# A nanobody interface with a bacterial peptidyl-prolyl cis-trans isomerase

The target was a bacterial peptidyl-prolyl cis-trans isomerase, an enzyme that speeds the isomerization of peptide bonds preceding proline.

Target sequence: MSRQKLPSGLKIKDTQVGTGAVAERGKLVTIHYRCWQNKGESCGNSHETGQPYSFILGRRQAIAGLEYGVEGMKIGGIRQIVVSPHLAYGKNKVAGLPANAALRFEIELLNIQSPDPHQIPTTK

Starting nanobody sequence: QVQLVESGGGLVQPGRSLRLSCAASGYTIKYQTMAWYRQAPGKQRELVASITSTGSTSYADSVKGRFTISRDNGKNTVYLQMNSLKPEDTAVYYCNVIGMNYWGQGTQVTVSS

Backbone model:
């Protein structure tokens, strides 16, 4: 059983395939990430802060391209993605990005848990 | 655990100014592009302003020339200076990190005579 189809505008390269559990929709995933754009300017780096990012996969708690990019990763995996604008910020003007710019992420999947109802972030 | 707490909102008359603050805890903002968003009742949340780790900024056309985003990495805080406020600026304002969709309570700005 494998997921073979990616949404239009997402490119994926596994630089390390994990050996643990698989990230599935509905699970609480915890990642480290780097974010940058084509000219190399950083939009974020959780490794530098020491604070990983956790979100429930499939609940729009990260940009769409990042959610699709994490789905199917195994714990311990490292994946690079290129996210087209429609899966990120589209035509919005974001500092350090041209309008309609792609975002790049390097994602390390640290953990997968079943979500605790008392710890689920509120979405708006 | 990342927490972003917005403050500084209020009720003001048109033409007045407000300064919003976004205090981060459990997280160092100095490596991140930070952003302010707003959402008026019945409307979609819109990106208002953003600032890179090196200080480059970008603004929505509707606020350019009136709003200024800034950061103080020593205080782990991002600001939005809002001048010449108009009724259409009425919204709940949220800060966030580019790439994340963490949405806290925000801070209400109401511009009304």
């Amino acid at each position: 059983m494998s997921r073979q189809k990616l949404p239009s505008g997402l490119k994926i390269k596994d630089t390390q395939v994990g050996t643990g559990a698989v990230a599935e929709r509905g699970k609480l995933v915890t990642i480290h990430y780097r974010c940058w754009q084509n000219k190399g300017e950083s939009c974020g780096n959780s490794h530098e802060t020491g604070q990983p990012y956790s979100f429930i996969l499939g609940r729009r708690q990260a940009i769409a391209g990042l959610e699709y990019g994490v789905e199917g990763m195994k714990i311990g995996g490292i994946r690079q993605i290129v996210v087209s604008p429609h899966l990120a910020y589209g035509k919005n003007k974001v500092a350090g990005l041209p309008a309609n710019a792609a975002l790049r992420f390097e994602i390390e999947l640290l953990n997968i848990q079943s979500p605790d109802p008392h710890q689920i972030p509120t979405t708006k | 655990q990342v927490q972003l707490v917005e403050s500084g909102g209020g009720l003001v008359q048109p033409g007045r100014s407000l300064r919003l603050s976004c205090a981060a805890s459990g997280y160092t903002i100095k490596y991140q592009t930070m952003a302010w968003y707003r959402q008026a009742p019945g409307k979609q949340r819109e990106l208002v302003a953003s600032i890179t780790s090196t200080g480059s900024t970008s603004y929505a056309d509707s606020v350019k020339g009136r709003f200024t985003i800034s950061r103080d990495n020593g205080k782990n805080t991002v600001y939005l200076q809002m001048n010449s406020l108009k009724p259409e600026d009425t919204a709940v304002y949220y800060c966030n990190v580019i790439g994340m969709n963490y949405w806290g309570q925000g801070t209400q700005v109401t511009v009304s005579s």

The site on the target combined largely nonpolar strand residues (Tyr33, Cys35, Cys43, Tyr53, Leu103, Phe105) with a helical edge at Glu48 and Thr49. Loops contributed Gln51, Gln61 through Ile63, Tyr89 and Asn92 through Gly96, among others. Numbering is sequential along each chain and follows no antibody scheme.

All structures and binding effects described here were predicted by computation, and none was measured. Each trial altered the working design, the best nanobody up to that point, and was compared with it.

## CDR2 and the CDR3 contact surface

Trial 1 changed Thr57 to Ile in CDR2, where the threonine only grazed target Ala95. The ranking was essentially unchanged, and threonine was retained. Isoleucine made the same marginal contact, suggesting a peripheral position, although the backbone of binder Thr28 gained a hydrogen bond to target Gln51.

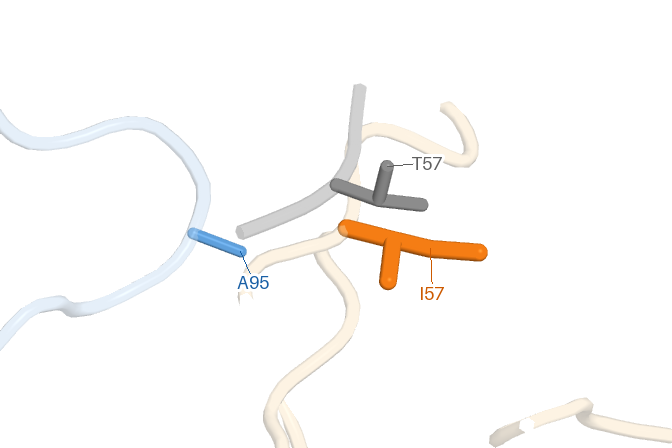
Thr57 to Ile beside target Ala95, with the old side chain in gray, the new one in orange and the target in blue. The close-ups each come from a single predicted structure, whose polar contacts are dashed; some don't hold up in repeat predictions, and the text doesn't count them.

Trial 2 changed Asn101 to Gly in CDR3. The asparagine hydrogen-bonded to the backbone of target Arg60 and Ala62, paired its own backbone with that of Gln61, and lay against Gln61 and Ala62. The variant ranked far worse and was discarded. No reliable binding pose emerged. Possibly a loop already containing Gly99 became too flexible when it lost this anchor and gained another glycine.

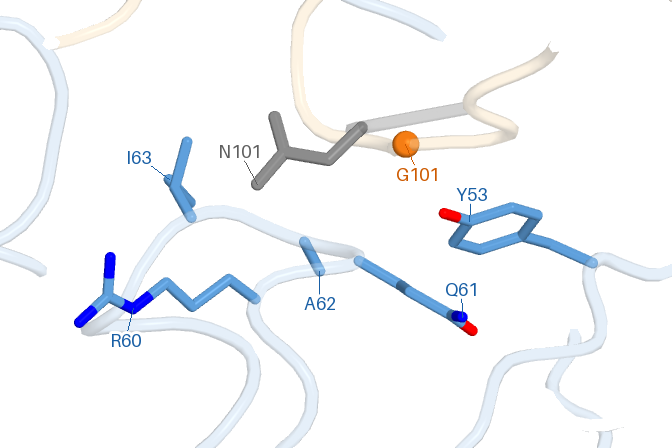
Asn101 to Gly, with target Tyr53 and Arg60 through Ile63.

Trial 3 combined Ile98 to Leu, Gly99 to Leu and Met100 to Leu in CDR3. Ile98 had rested on target Tyr89 and Val94, the Gly99 backbone had hydrogen-bonded to Tyr89, and Met100 had touched target Tyr33 and Tyr53. The combination was predicted to boost binding and became the working design.

Leu99 kept the Tyr89 bond, reached target Cys35 and Phe105, and formed a backbone-to-backbone hydrogen bond with Ile63. Leu98 preserved its predecessor's contacts, whereas Leu100 retained only Tyr53. Binder Thr33 lost its hold on target Cys43, as did binder Leu47 on target Asn92. Filling nonpolar space from position 99 plausibly outweighed these losses, but no substitution was tested alone.

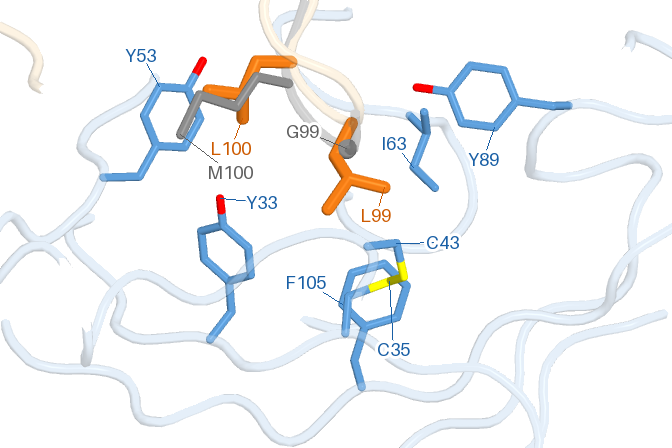
Gly99 to Leu and Met100 to Leu among target Tyr33, Cys35, Tyr53, Ile63, Tyr89 and Phe105.

## CDR1 and the CDR2 surface near target Ala95

In trial 4, Lys30 to Arg altered a CDR1 residue with no persistent target contact. Predicted binding hardly moved, so lysine stayed. Arginine also found no steady partner, which probably explained the indifference.

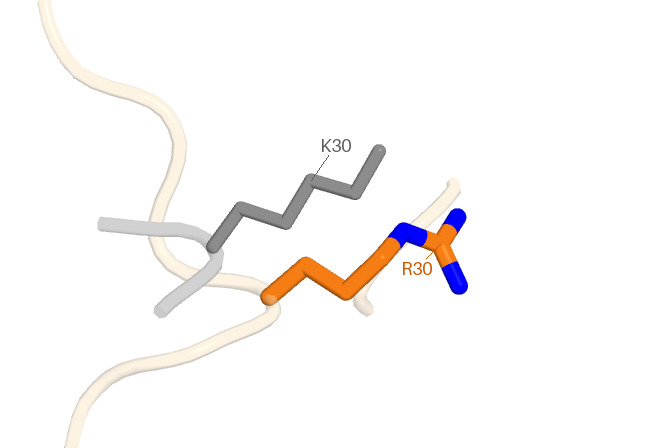
Lys30 to Arg, with no target residue near enough to be shown.

Trial 5 changed Ser58 to Ala in CDR2, where the serine lay against target Lys93, Val94 and Ala95. This substitution ranked better and was carried forward. Alanine kept those contacts, while binder Leu47 regained target Asn92 and binder Asn101 settled against target Ala62. A methyl group may have suited this close approach because, unlike a hydroxyl, it costs little to remove from water.

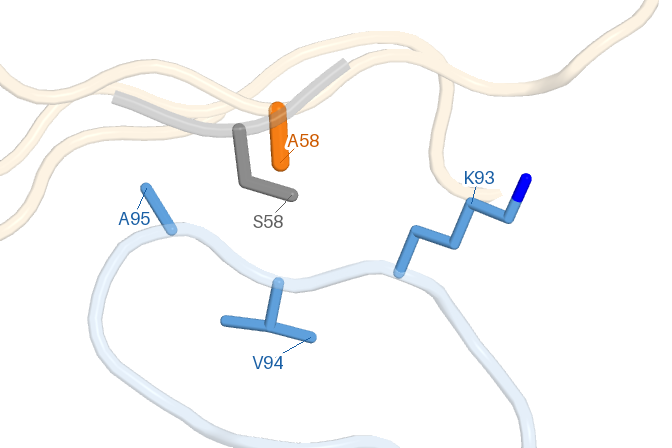
Ser58 to Ala against target Lys93, Val94 and Ala95.

Trial 6 changed Ser56 to Gly, at a CDR2 position that merely brushed target Ala95. The variant ranked level with the working design and was not adopted. Glycine was similarly remote, implying that the serine side chain contributed little.

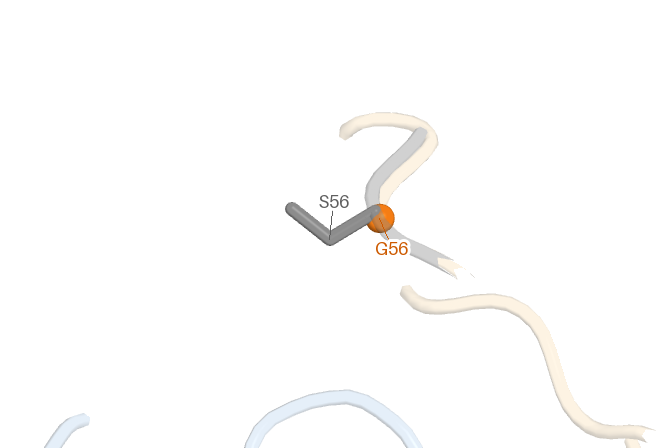
Ser56 to Gly, with no target residue within drawing distance.

## CDR3 and the target's nonpolar strands

Trial 7 combined Thr33 to Met, Leu99 to Met and Asn101 to Phe. Binder Thr33 scarcely reached target Ala95; Leu99 touched target Cys35 and Phe105 and bonded to Ile63 and Tyr89; and Asn101 engaged target Arg60 through Ala62. The set was predicted to diminish binding and was dropped.

Both methionines contacted target Cys43, and Met99 also touched target Ile63, Tyr89 and Leu103 but lost the Tyr89 hydrogen bond. Phe101 gained a backbone bond to target Tyr53 while forfeiting the asparagine's side-chain bonds, and binder Leu47 left target Asn92 and Val94. The longer or bulkier side chains may have shifted the nanobody, though their effects could not be separated.

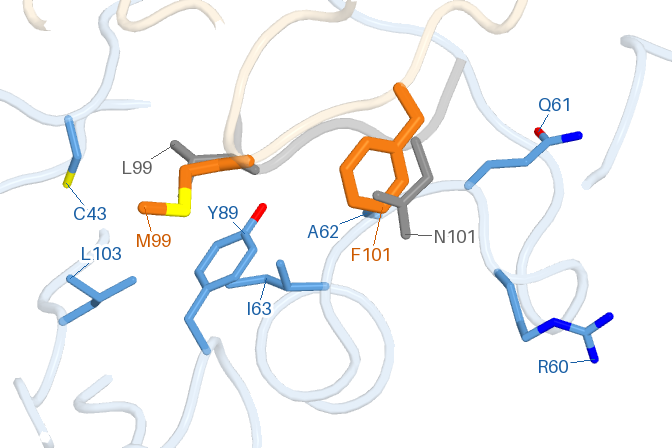
Leu99 to Met and Asn101 to Phe, with target Cys43, Arg60 through Ile63, Tyr89 and Leu103.

Trial 8 changed Tyr102 to Arg in CDR3, replacing a ring that leaned on target Tyr53. The ranking stayed about the same, and tyrosine remained. Arginine touched target Tyr53 and Gln61 and hydrogen-bonded to the Ser54 backbone, while binder Leu47 lost target Asn92. Gains and losses may have cancelled.

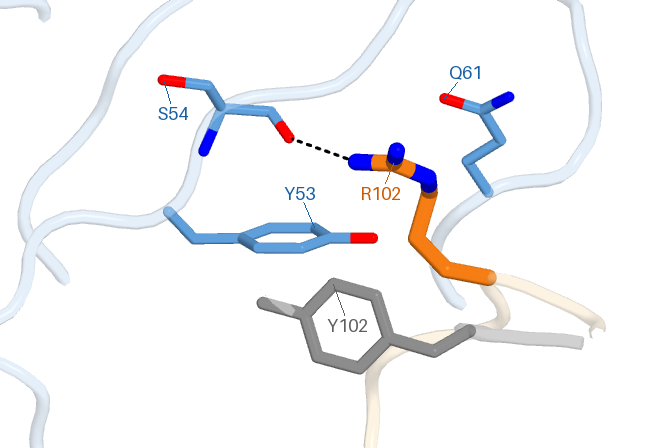
Tyr102 to Arg near target Tyr53, Ser54 and Gln61.

Trial 9 applied Asn101 to Gly to the leucine-bearing CDR3, in which asparagine still bonded to the target backbone from Arg60 through Ala62. The variant ranked better and became the working design. Glycine kept the backbone pairing with target Gln61 and added a backbone hydrogen bond to Tyr53. The contrast with trial 2 suggested that, once the leucines anchored the loop, glycine's flexibility could improve the backbone's fit.

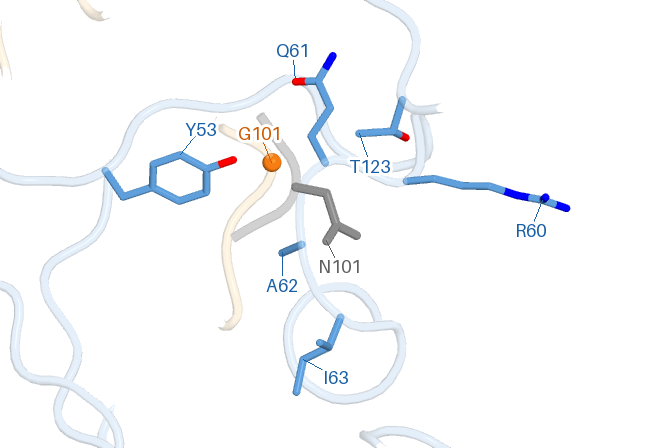
Asn101 to Gly, with target Tyr53, Arg60 through Ile63 and Thr123.

Trial 10 combined Tyr59 to Phe, Leu99 to Tyr and Tyr102 to Phe. Tyr59 skimmed target Lys93, Leu99 sat among target Cys35, Tyr89 and Phe105, and Tyr102 touched target Tyr53. Predicted binding was greatly diminished, and none of the substitutions was kept.

The phenylalanines reproduced the old contacts. Tyr99 hydrogen-bonded to target Gln37 and reached Cys43 and Leu103, but lost Phe105 and the backbone pairing with Ile63. A hydrogen bond from framework Arg45 to the backbone of target Lys124 also disappeared. An oversized ring at position 99 was a plausible but unisolated cause.

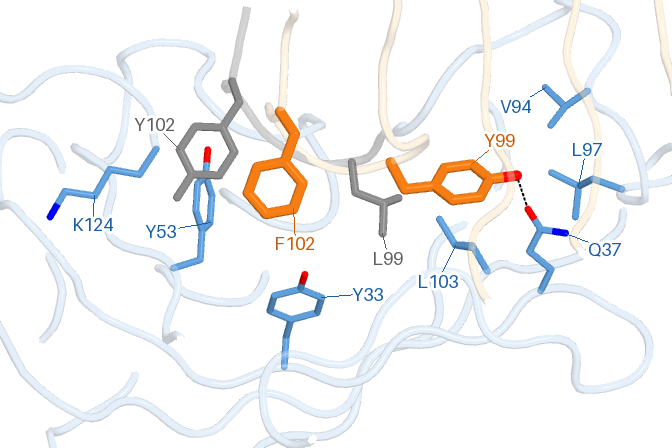
Leu99 to Tyr and Tyr102 to Phe, with target Tyr33, Gln37, Tyr53 and Leu103.

Trial 11 combined Tyr27 to Arg, Leu99 to Val and Leu100 to Pro. Tyr27 rested on target Gln51, Leu99 on target Cys35, Tyr89 and Phe105, and Leu100 on target Tyr33 and Tyr53. The variant ranked far worse and was set aside.

Arg27 and Pro100 kept the old partners, and Val99 exchanged target Tyr89 for Cys43. However, the backbone bonds to target Ile63 and Tyr89 moved from binder position 99 to positions 100 and 98, respectively, and Gly101 lost its bonds. This suggested that CDR3 had slipped out of register, although the change at position 27 could also have contributed.

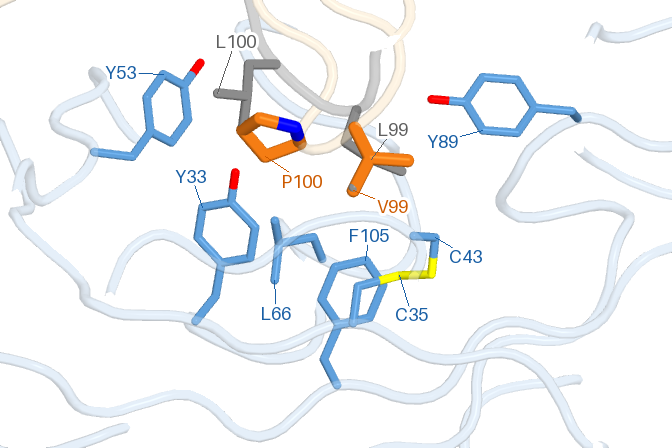
Leu99 to Val and Leu100 to Pro among target Tyr33, Cys35, Cys43, Tyr53, Tyr89 and Phe105.

## Binder position 58 and the target's Lys93 loop

Trial 12 changed Ala58 to Ser, where alanine contacted target Lys93, Val94 and Ala95. Serine ranked worse, so alanine stayed. The serine hydrogen-bonded to the Lys93 backbone but no longer packed against that residue, and binder Arg45 lost its bond to target Lys124. In line with trial 5, the new bond apparently did not repay the cost of burying a hydroxyl.

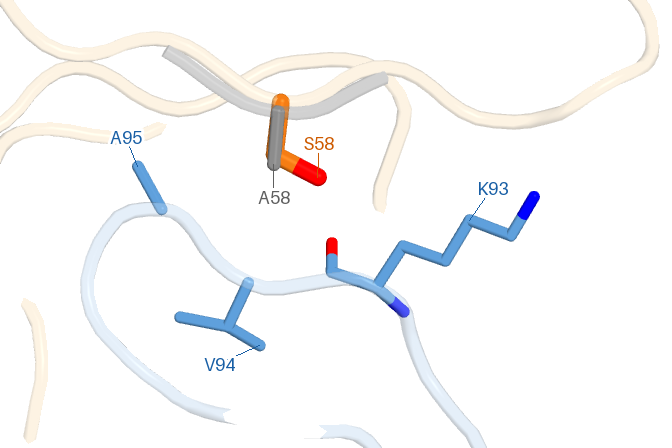
Ala58 to Ser beside target Lys93, Val94 and Ala95.

Trial 13 tested Ala58 to Ile against the same target residues. The substitution was predicted to diminish binding sharply and was rejected. Isoleucine kept the local contacts, and binder Thr28, Leu98 and Tyr102 gained others, but framework Arg45 lost its bond to target Lys124 and Leu47 its contact with target Asn92. The branched side chain may have wedged the framework away.

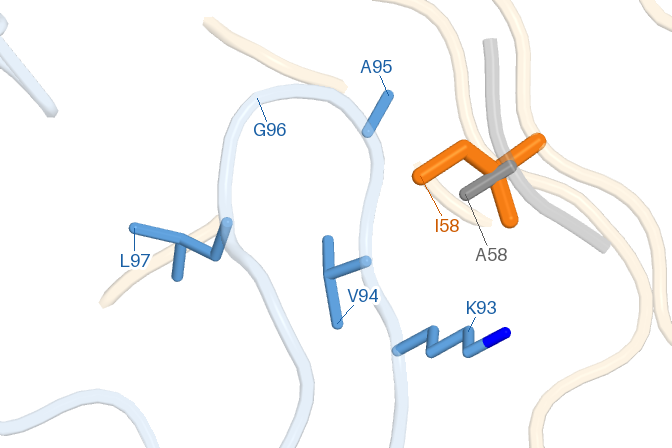
Ala58 to Ile, with target Lys93 through Leu97.

## The target's Gln51 edge and the other loops of the site

Trial 14 combined Gly26 to Asn, Tyr27 to Phe and Thr33 to Val in CDR1. The Gly26 backbone hydrogen-bonded to target Gln51, Tyr27 lay against that glutamine, and Thr33 grazed target Ala95. Together they ranked worse and were not retained. The Gln51 contacts survived, binder Val33 and Leu99 reached target Cys43, and binder Thr28 and Gln32 engaged target Thr49 and Asn45, respectively. These contacts did not explain the decline.

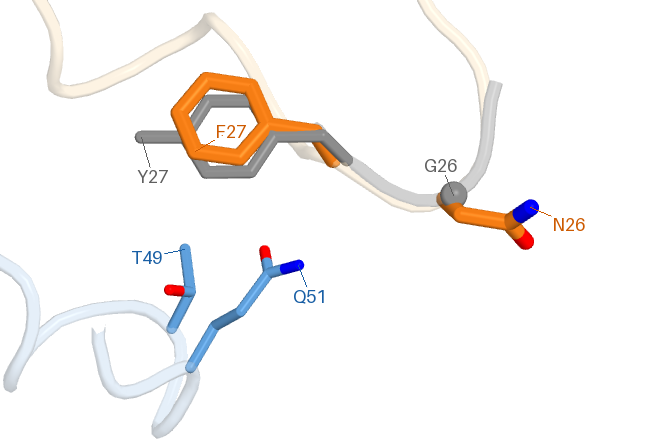
Tyr27 to Phe and Gly26 to Asn near target Thr49 and Gln51.

Trial 15 changed Gly101 to Ser, where the glycine backbone bonded to target Tyr53 and Gln61. Predicted binding diminished, and glycine was kept. Serine touched Gln61 and preserved that bond but lost the one to Tyr53, while binder Leu47 lost target Asn92. Even a small side chain seemed to disturb the backbone arrangement available to glycine.

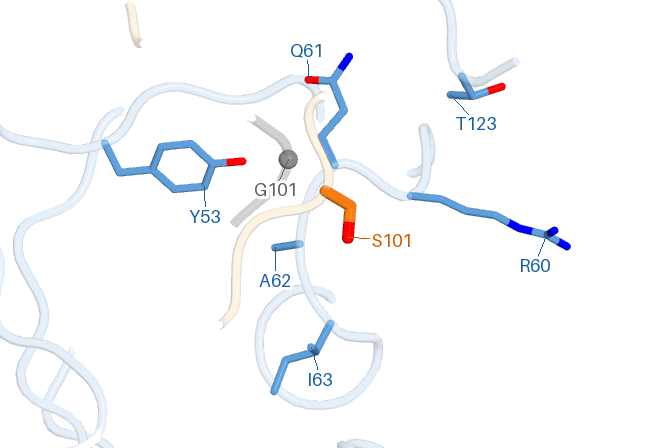
Gly101 to Ser, with target Tyr53 and Arg60 through Ile63.

In trial 16, Ser50 to Met replaced a CDR2 hydroxyl that hydrogen-bonded to the backbone of target Ala95. The variant ranked far worse and was discarded. It could not be placed on the target with confidence. Methionine could not supply the hydroxyl's bond and was probably too large for the space.

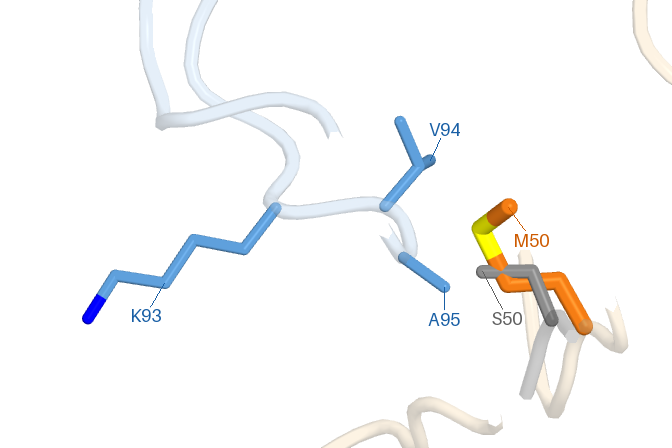
Ser50 to Met beside target Lys93, Val94 and Ala95.

Trial 17 changed Tyr27 to Asp in CDR1, where the ring lay against target Gln51. Binding was predicted to diminish greatly, leaving tyrosine in place. Aspartate hardly reached Gln51. A short, charged side chain probably could not replace the ring's packing surface or its support for the loop.

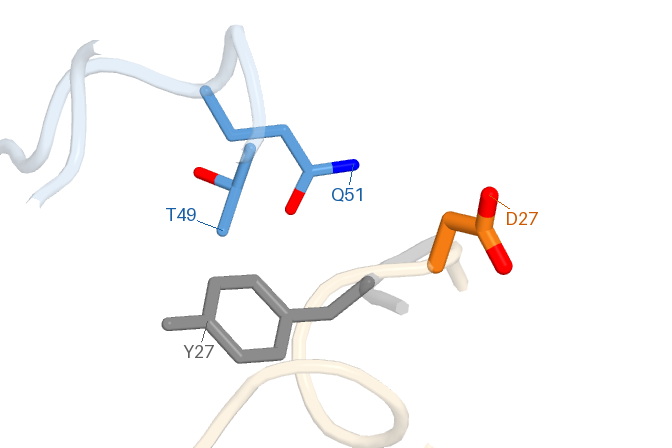
Tyr27 to Asp near target Thr49 and Gln51.

Trial 18 changed Tyr59 to Met in CDR2, where tyrosine made only glancing contact with target Lys93. No appreciable change in rank followed, and the working design stood. Methionine was equally peripheral, suggesting that the interface depended little on this side chain.

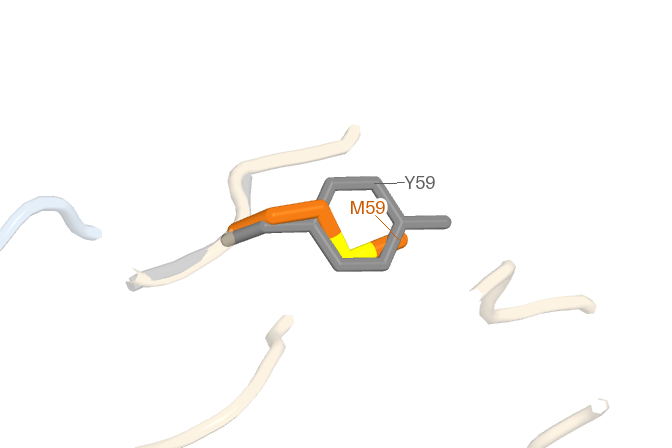
Tyr59 to Met, with no target residue close enough to appear.

Trial 19 changed Gly101 to Glu, at the CDR3 backbone bonded to target Tyr53 and Gln61. Glutamate ranked far worse and was not adopted. It lay against target Gln61 and Ala62 and kept the Gln61 bond but, like serine, lost the Tyr53 bond. Its greater bulk and a partly buried charge may have accounted for the larger penalty.

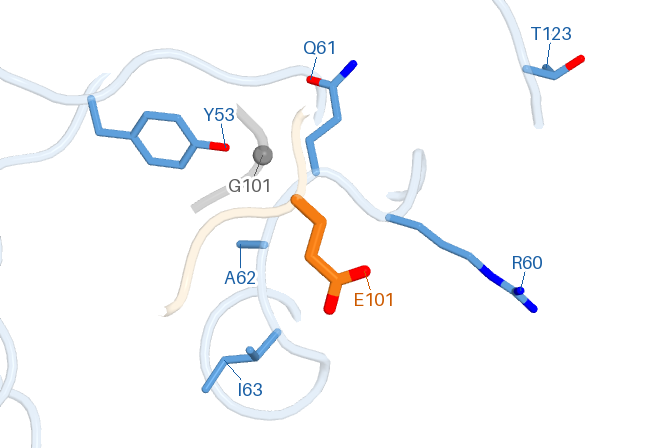
Gly101 to Glu, with target Tyr53, Arg60 through Ile63 and Thr123.

## The whole interface

The best design overall was the one reached in trial 9. It carried Ser58 to Ala, Ile98 to Leu, Gly99 to Leu, Met100 to Leu and Asn101 to Gly, ranked far better than the starting nanobody, and had a confidently predicted interface.

Final nanobody sequence: QVQLVESGGGLVQPGRSLRLSCAASGYTIKYQTMAWYRQAPGKQRELVASITSTGSTAYADSVKGRFTISRDNGKNTVYLQMNSLKPEDTAVYYCNVLLLGYWGQGTQVTVSS

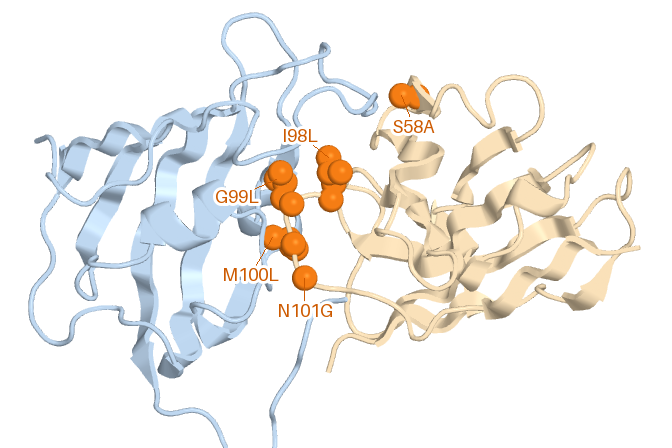
The final complex, with the target in pale blue, the binder in pale orange and side chains differing from the start as orange spheres.

The predictions favored a CDR3 that combined aliphatic packing with backbone hydrogen bonds. Leucines at binder positions 98 to 100, introduced as a group, covered target Tyr33, Cys35, Tyr53, Tyr89, Val94 and Phe105, while the loop's backbone bonded to target Tyr53, Gln61, Ile63 and Tyr89. Glycine was preferred at position 101, but only in the design that already carried those leucines and Ala58.

Around this core, the predictions favored small residues against target Lys93 through Ala95, namely a hydrogen-bonding serine at binder position 50 and alanine at 58, together with Tyr27 against target Gln51. Binder Tyr31, Arg45, Leu47 and the Asp61 salt bridge to target Lys93 also formed part of the modelled interface but were never varied. Binder positions 30, 56, 57, 59 and 102 tolerated the single substitutions tried.

The predictions disfavored bulk at binder positions 50 and 58, aspartate at 27, serine or glutamate at 101, and every combination that replaced Leu99. Added contacts did not reliably improve predicted binding, particularly when CDR3 backbone bonds or framework contacts were lost in exchange.